# Editing a minibinder against a RusA family endodeoxyribonuclease

The target is a RusA family crossover junction endodeoxyribonuclease from Pseudomonadota.

Target sequence: MITFEIPGDPVAKARPRAAMVGGHARLYTPAKTEKYEARVAVFGQQAMAGCPAFTGPVALSVTALFSIPPSWPKKRQAAARAGTELHTKKPDLDNVIKAIKDGLNGIVWADDSQVAVLRECRKAYSDKPRVIVHVESALAQCEGQGELLGALLA

Starting binder: MSLVEVFEESVYTKDKEKAKAAAQDYIETKSREEIQILFNLLKKFLSDDNPGGQVLYQMLKEYLESN

In silico complex, binder last:
């Protein structure tokens, strides 16, 4: 299993946008998204420390920690630090997760289709904005949950 | 330089001489496996808009082809 952090405010996967280029409509990914995915890839590659990518099903956890707005009242800032005020604004958590998955393709796993389990995923605040990523083999959890799933499918 | 440092400081620079120096330092101080890892990341994420990244890419490509 691996756990690592990506410093900086979380960035969500943006939808491709159309633009007129040379008189033709073309789809493109915004540069901010491309840079963030590269940043995710670099930190993921460093965390792998030369280990081969996961080859089976994996479980993914993502904790997205956003900057606490300095304009907020001190009481609200304290609640954000304590985790009692969670992040409920854009970007959406699933789009943050998608950016992480895309950045880690070919590094932590061959394809993000291997992510069979999402565990603890949340958006919150921190004085140290970052994304915390945890990846483990989903086979390691199969003792209890594999039995349940097998019963349901039978 | 670490993988994070070389990627973040040298890939997006417009200063081609800074990128050349970083590539040379990486080639001189890292194993072939580490150089291959940086090359693969550049191959995946490089765009034409990154002059420093293009310099790194070409220098690492030539090294890997010759060694």
């Amino acid at each position: 299993m691996i756990t690592f952090e990506i410093p900086g405010d979380p960035v969500a996967k943006a939808r491709p946008r159309a633009a007129m280029v040379g008189g033709h409509a073309r789809l493109y990914t915004p540069a901010k998204t491309e840079k963030y995915e590269a940043r995710v890839a670099v930190f993921g590659q460093q965390a792998m420390a030369g280990c081969p990518a996961f080859t089976g099903p994996v479980a993914l956890s993502v904790t997205a920690l956003f900057s606490i707005p300095p304009s907020w009242p001190k009481k609200r800032q304290a609640a954000a630090r304590a985790g009692t005020e969670l992040h409920t604004k854009k970007p959406d958590l699933d789009n943050v997760i998608k950016a992480i998955k895309d950045g880690l393709n070919g590094i932590v796993w061959a394809d993000d289709s291997q992510v069979a389990v999402l565990r603890e995923c949340r958006k919150a605040y921190s004085d140290k904005p970052r994304v915390i990523v945890h990846v483990e083999s989903a086979l390691a959890q199969c003792e209890g949950q594999g039995e349940l799933l097998g019963a349901l499918l039978a | 330089m670490s993988l994070v440092e070389v990627f973040e400081e040298s890939v997006y620079t417009k200063d081609k001489e800074k990128a050349k120096a970083a590539a040379q330092d990486y080639i001189e101080t890292k194993s072939r496996e580490e150089i291959q890892i940086l090359f693969n990341l550049l191959k995946k994420f490089l765009s034409d808009d990154n002059p420093g990244g293009q310099v790194l890419y070409q220098m690492l490509k030539e090294y890997l082809e010759s060694n």

All structures and binding effects here are computer predictions rather than measurements.

## 1. Mutant K44E

K44E underperforms the starting design in silico. Lys44, in the binder's third helix, hydrogen-bonds to the backbone of Asn105 in a target loop, and with glutamate there the model cannot place the binder reliably. Lysine can donate a hydrogen bond to a backbone carbonyl and a carboxylate cannot, which probably explains the loss. The starting design remains the current lead.

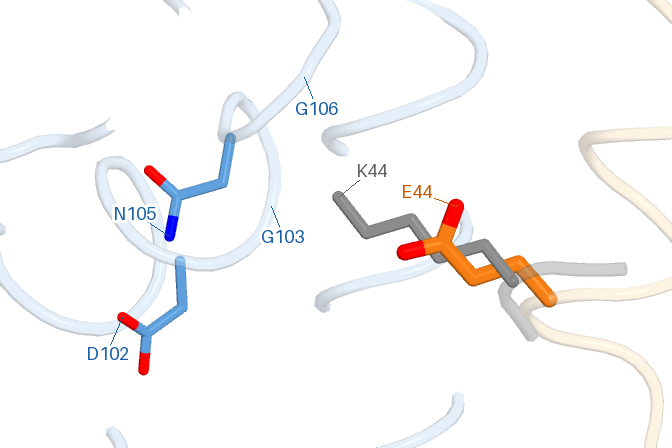
K44E near target Asp102, Gly103 and Asn105, with the old side chain in gray, the new one in orange and target residues in blue. These views use one predicted model apiece and draw its polar contacts as dashes; the text follows the consensus of the predictions, so the two can differ.

## 2. Mutant K44F/F45I

K44F/F45I is computed to be highly unfavorable. The Lys44 donor disappears, as does the neighboring Phe45 ring that lies against target Glu37, Ala38 and Ala41, and no dependable complex emerges. Alanines leave an exposed patch of helix that a broad ring may cover better than isoleucine, but either edit could be responsible.

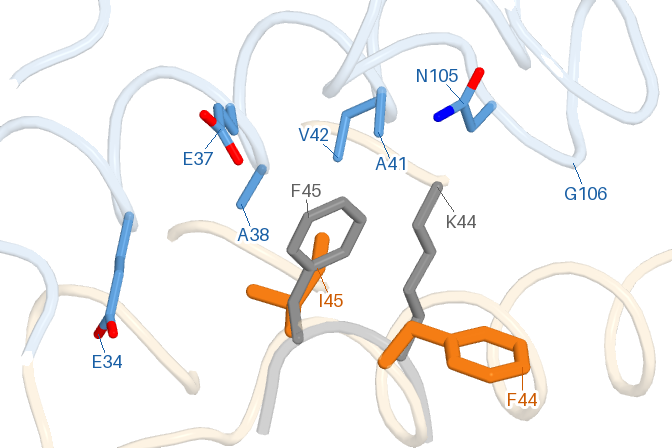
K44F/F45I overlaid on the earlier pose, near target Glu37, Ala38, Ala41 and Asn105.

## 3. Mutant L3I/L41F

With L3I/L41F, the modelled interaction gets much weaker. In the current lead, Leu3 of the first helix and Leu41 of the third both rest against target Gln45; the mutant's placement is uncertain. Both edits preserve hydrophobicity, so shape is the likelier problem, whether the branch near the backbone in isoleucine or the bulk of phenylalanine.

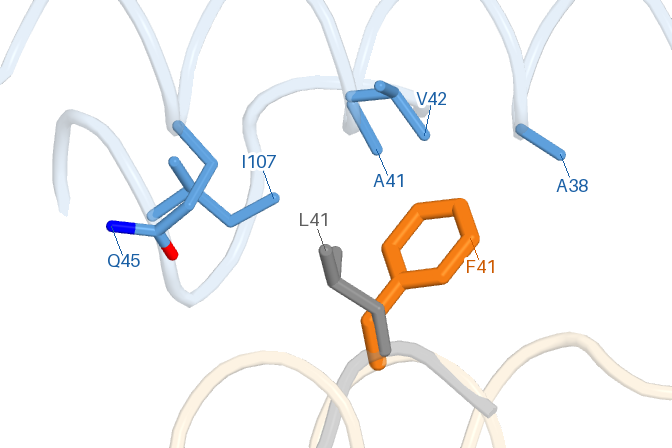
L41F overlaid on the earlier pose, near target Ala41, Val42 and Gln45.

## 4. Mutant S2G/D49R

S2G/D49R outperforms the current lead in silico. Binder loop residue Asp49 has no lasting contact with the target, whereas Arg49 forms a salt bridge with target Glu34. Near the binder's N-terminus, Gly2 gives up the faint contact of Ser2 with target Gln46. Turning a negative charge positive beside a glutamate is the plausible source of the gain, though it is not tested alone. Both edits are carried forward.

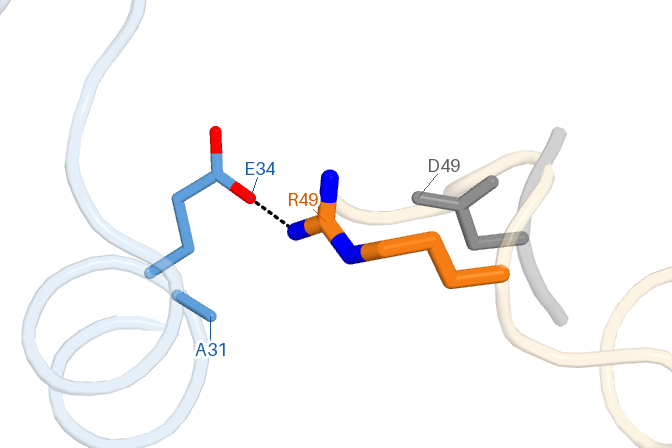
D49R with target Ala31 and Glu34.

## 5. Mutant Y12F/L41Y/F45M

Y12F/L41Y/F45M underperforms by a wide margin in silico. Three binder contacts are altered at once: loop residue Tyr12 with target Lys35, Leu41 with target Ala41 and Gln45, and Phe45 with target Glu37, Ala38 and Ala41. The resulting pose is unreliable. This is another loss involving an aromatic at 41 or removal of the ring at 45, but blame cannot be divided.

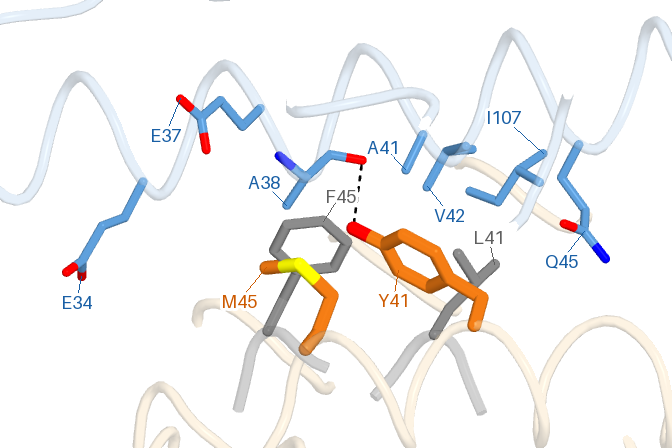
L41Y and F45M near target Glu37, Ala38, Ala41 and Gln45.

## 6. Mutant V4A

V4A is computed to be unfavorable. Val4, in the binder's first helix, nestles against target Val42, Phe43 and Gln46, which alanine only grazes. The missing methyl groups probably leave this largely hydrophobic patch poorly covered, and the current lead keeps valine.

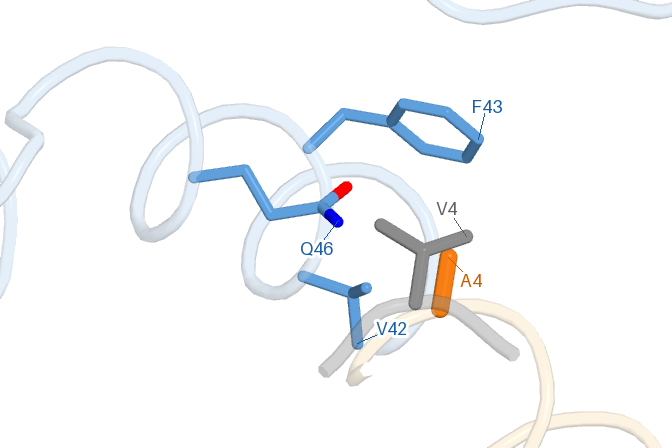
V4A with target Val42, Phe43 and Gln46.

## 7. Mutant V4A/F7L/K44E

The modelled interaction gets far weaker with V4A/F7L/K44E. The mutant shrinks Val4, removes the Lys44 hydrogen bond and replaces the first-helix Phe7 ring that covers target Ala38 and Val42. The model finds no convincing arrangement. Since V4A and K44E each lose on their own, this says little about leucine at 7.

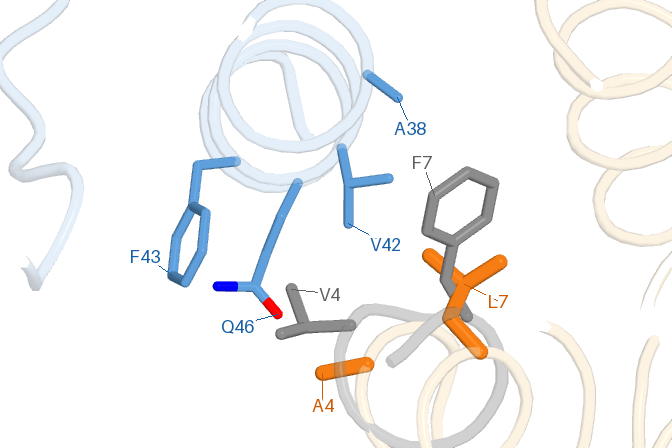
V4A and F7L overlaid on the earlier pose, near target Ala38, Val42, Phe43 and Gln46.

## 8. Mutant Y12F/T13S/R32F

Y12F/T13S/R32F is computed to be favorable. Where binder Tyr12 meets only target Lys35, Phe12 also lies against Glu34 and Ala38, and binder Lys44 gains a hydrogen bond to the backbone of target Asp102. Binder positions 13, in the loop, and 32, in the third helix, make no persistent target contact before or after.

Losing the hydroxyl may let the ring settle against the nonpolar parts of these side chains, although the other edits could contribute indirectly. All three enter the current lead. Y12F also appears in mutant 5, a reminder that a losing combination does not condemn each of its edits.

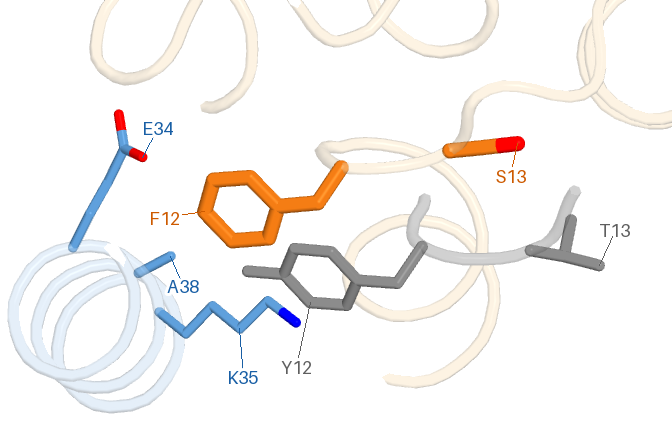
Y12F and T13S with target Glu34, Lys35 and Ala38.

## 9. Mutant S47N

With S47N, the modelled interaction gets stronger. Ser47, in the loop after the binder's third helix, does not engage the target steadily, but Asn47 hydrogen-bonds to target Glu34, already the partner of Arg49. Binder Glu8 also gains contact with target Val42. The longer amide side chain probably reaches an acceptor that serine cannot. This mutant becomes the current lead.

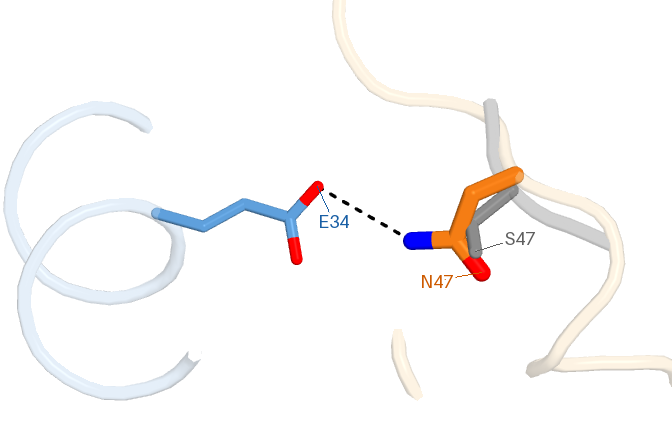
S47N with target Glu34.

## 10. Mutant L3I/F7I/K44A

L3I/F7I/K44A strongly underperforms in silico. In the current lead, Leu3 touches target Val42, Phe7 covers target Ala38 and Val42, and Lys44 hydrogen-bonds to the backbone of target Asp102, Gly103 and Asn105. The mutant cannot be positioned with confidence. Alanine has neither lysine's reach nor its donor group, and the isoleucines may fit poorly too, but these effects cannot be separated.

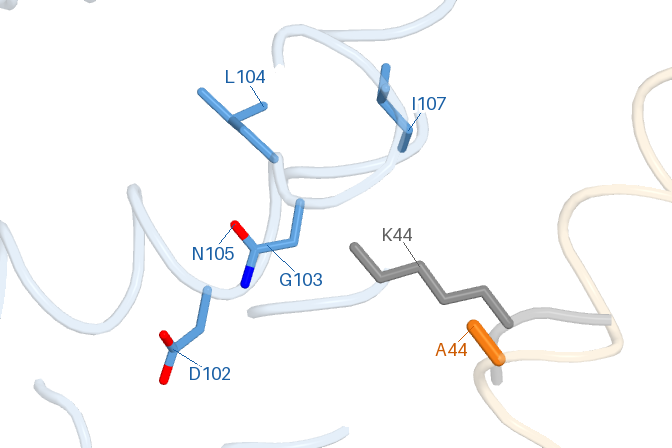
K44A beside the target stretch from Asp102 to Asn105.

## 11. Mutant F7K/K44W

F7K/K44W is computed to be very unfavorable. It puts a charge where binder Phe7 covers the nonpolar target Ala38 and Val42, and a rigid ring where Lys44 reaches the target backbone. No trustworthy pose results. Tryptophan has a hydrogen-bond donor, but it is unlikely to mimic a flexible ammonium group serving several acceptors. Either mismatch might suffice.

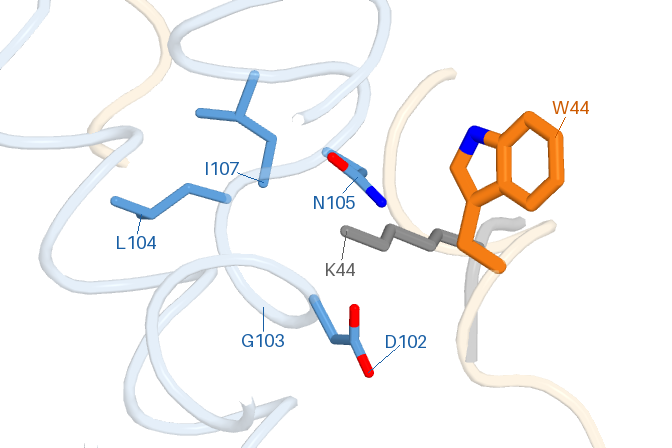
K44W overlaid on the earlier pose, near target Asp102, Gly103 and Asn105.

## 12. Mutant F12M/N47S/R49K

The modelled interaction weakens sharply with F12M/N47S/R49K. All three binder positions converge on target Glu34: Phe12 through nonpolar contact, Asn47 through a hydrogen bond and Arg49 through a salt bridge. The mutant's docking is uncertain. Lysine preserves the charge at 49, but that is not enough when the ring goes and the favorable S47N edit is undone.

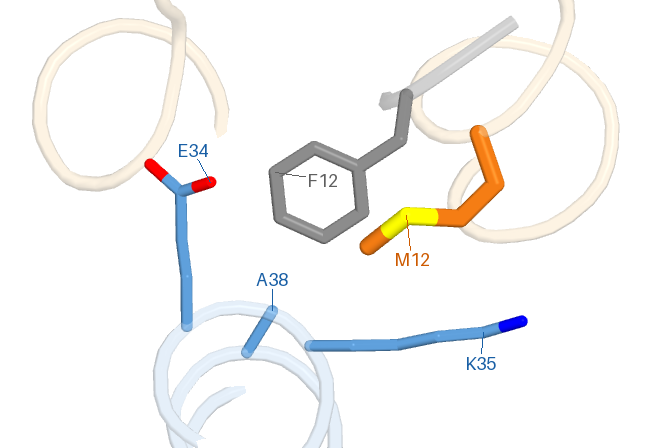
F12M overlaid on the earlier pose, near target Glu34, Lys35 and Ala38.

## 13. Mutant F12K

F12K underperforms heavily in silico. Binder Lys12 keeps none of the contacts that Phe12 makes with target Glu34, Lys35 and Ala38. The damage spreads, as binder Glu8 leaves target Val42 and Lys44 loses its bonds to target Asp102 and Gly103. This single edit suggests that the ring helps seat the whole binder. A positive charge is no substitute, despite the nearby Glu34, and may be repelled by target Lys35.

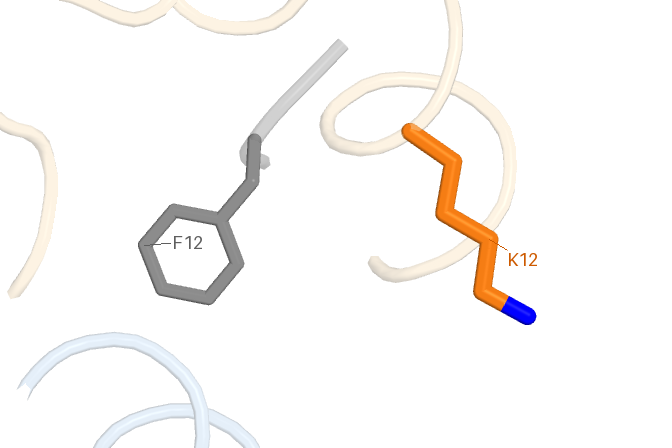
F12K with the old binder overlaid on the new pose, where no target residue is near enough to be drawn.

## 14. Mutant V4I

V4I is computed to be unfavorable. Binder Ile4 retains the contacts with target Val42 and Phe43 and extends to Arg39. However, binder Glu8 loses its close packing against target Arg39 and Val42, and the Lys44 hydrogen bond to target Gly103 becomes a simple contact. The extra carbon may nudge the binder out of place. With alanine also losing, valine appears to be the best-fitting size of those tried.

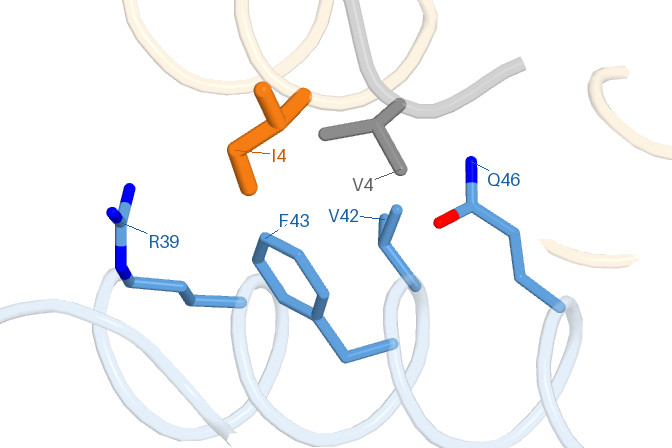
V4I with target Arg39, Val42, Phe43 and Gln46.

## 15. Mutant F12M/R49H

With F12M/R49H, the modelled interaction gets much weaker. The binder loses both the Phe12 ring over target Glu34, Lys35 and Ala38 and the arginine that pairs with Glu34, and its placement becomes doubtful. Methionine lacks a flat face, while histidine is shorter than arginine and mostly neutral. Either could matter, and keeping Asn47 does not rescue the mutant.

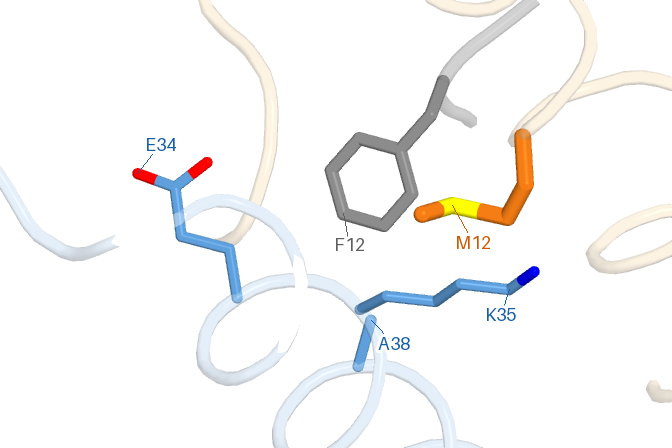
F12M with target Glu34, Lys35 and Ala38.

## 16. Mutant F39Y/N50Y

F39Y/N50Y outperforms the current lead in silico. Binder loop residue Asn50 has no regular target partner, while Tyr50 brushes target Ala31, Glu34 and Lys35. Binder position 39, in the third helix, stays out of steady contact with either ring. Tyr50 may add some cover at the interface edge, but such light contact does not fully explain the gain. Both edits are kept.

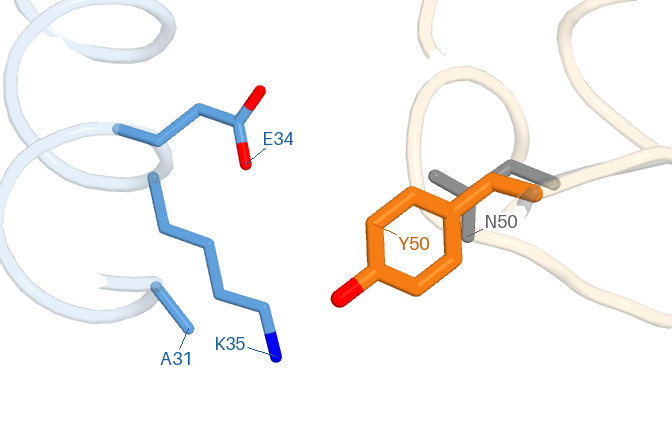
N50Y with target Ala31, Glu34 and Lys35.

## 17. Mutant V6A/S10V

V6A/S10V is computed to be strongly unfavorable. Neither position in the binder's first helix contacts the target consistently, before or after. Yet binder Leu3 loses target Gln45, and Glu8 loses its packing against target Arg39 and Val42. Direct contacts at the edited sites offer no explanation; a shift in how the helix sits within the binder is one possibility. The current lead is unchanged.

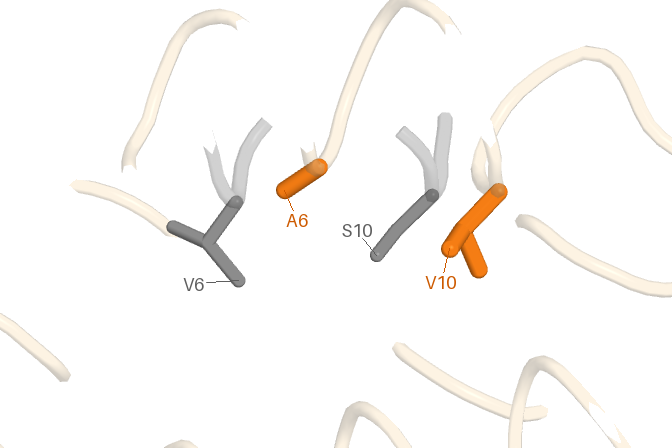
V6A and S10V, with no target residue near enough to be drawn.

## The best design and what the target asks for

The best design overall is mutant 16, which carries S2G/Y12F/T13S/R32F/F39Y/S47N/D49R/N50Y. It far outperforms the starting design in silico, and its interface is predicted with confidence.

Final binder: MGLVEVFEESVFSKDKEKAKAAAQDYIETKSFEEIQILYNLLKKFLNDRYPGGQVLYQMLKEYLESN

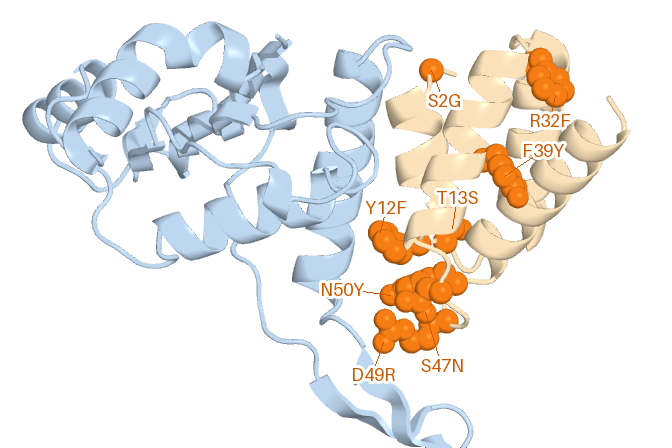
The final complex, with the target in pale blue, the binder in pale orange and side chains that differ from the start as orange spheres.

The predictions favor a close-fitting hydrophobic cover for the target helix running from Glu34 to Gln46. Binder Phe12 lies over Glu34, Lys35 and Ala38, Phe7 over Ala38 and Val42, and Phe45 over Glu37, Ala38 and Ala41. Binder Val4 fits against Val42, Phe43 and Gln46, while Leu3, Ile37 and Leu41 gather around target Gln45. Single edits support the choices at 4 and 12. Positions 3, 7, 41 and 45 change only in losing combinations, and Ile37 is untested.

Around this core, the predictions favor complementary polar groups: binder Lys44 donating to the backbone of target Asp102, Gly103 and Asn105, and Asn47 and Arg49 engaging target Glu34. The untested Glu8 forms a salt bridge with target Arg39.

They disfavor an acid at binder position 44, lysine at 12, and either alanine or isoleucine at 4. They also suggest caution in removing the interface rings, enlarging Leu41 or altering first-helix positions 6 and 10, even though those two make no steady contact with the target.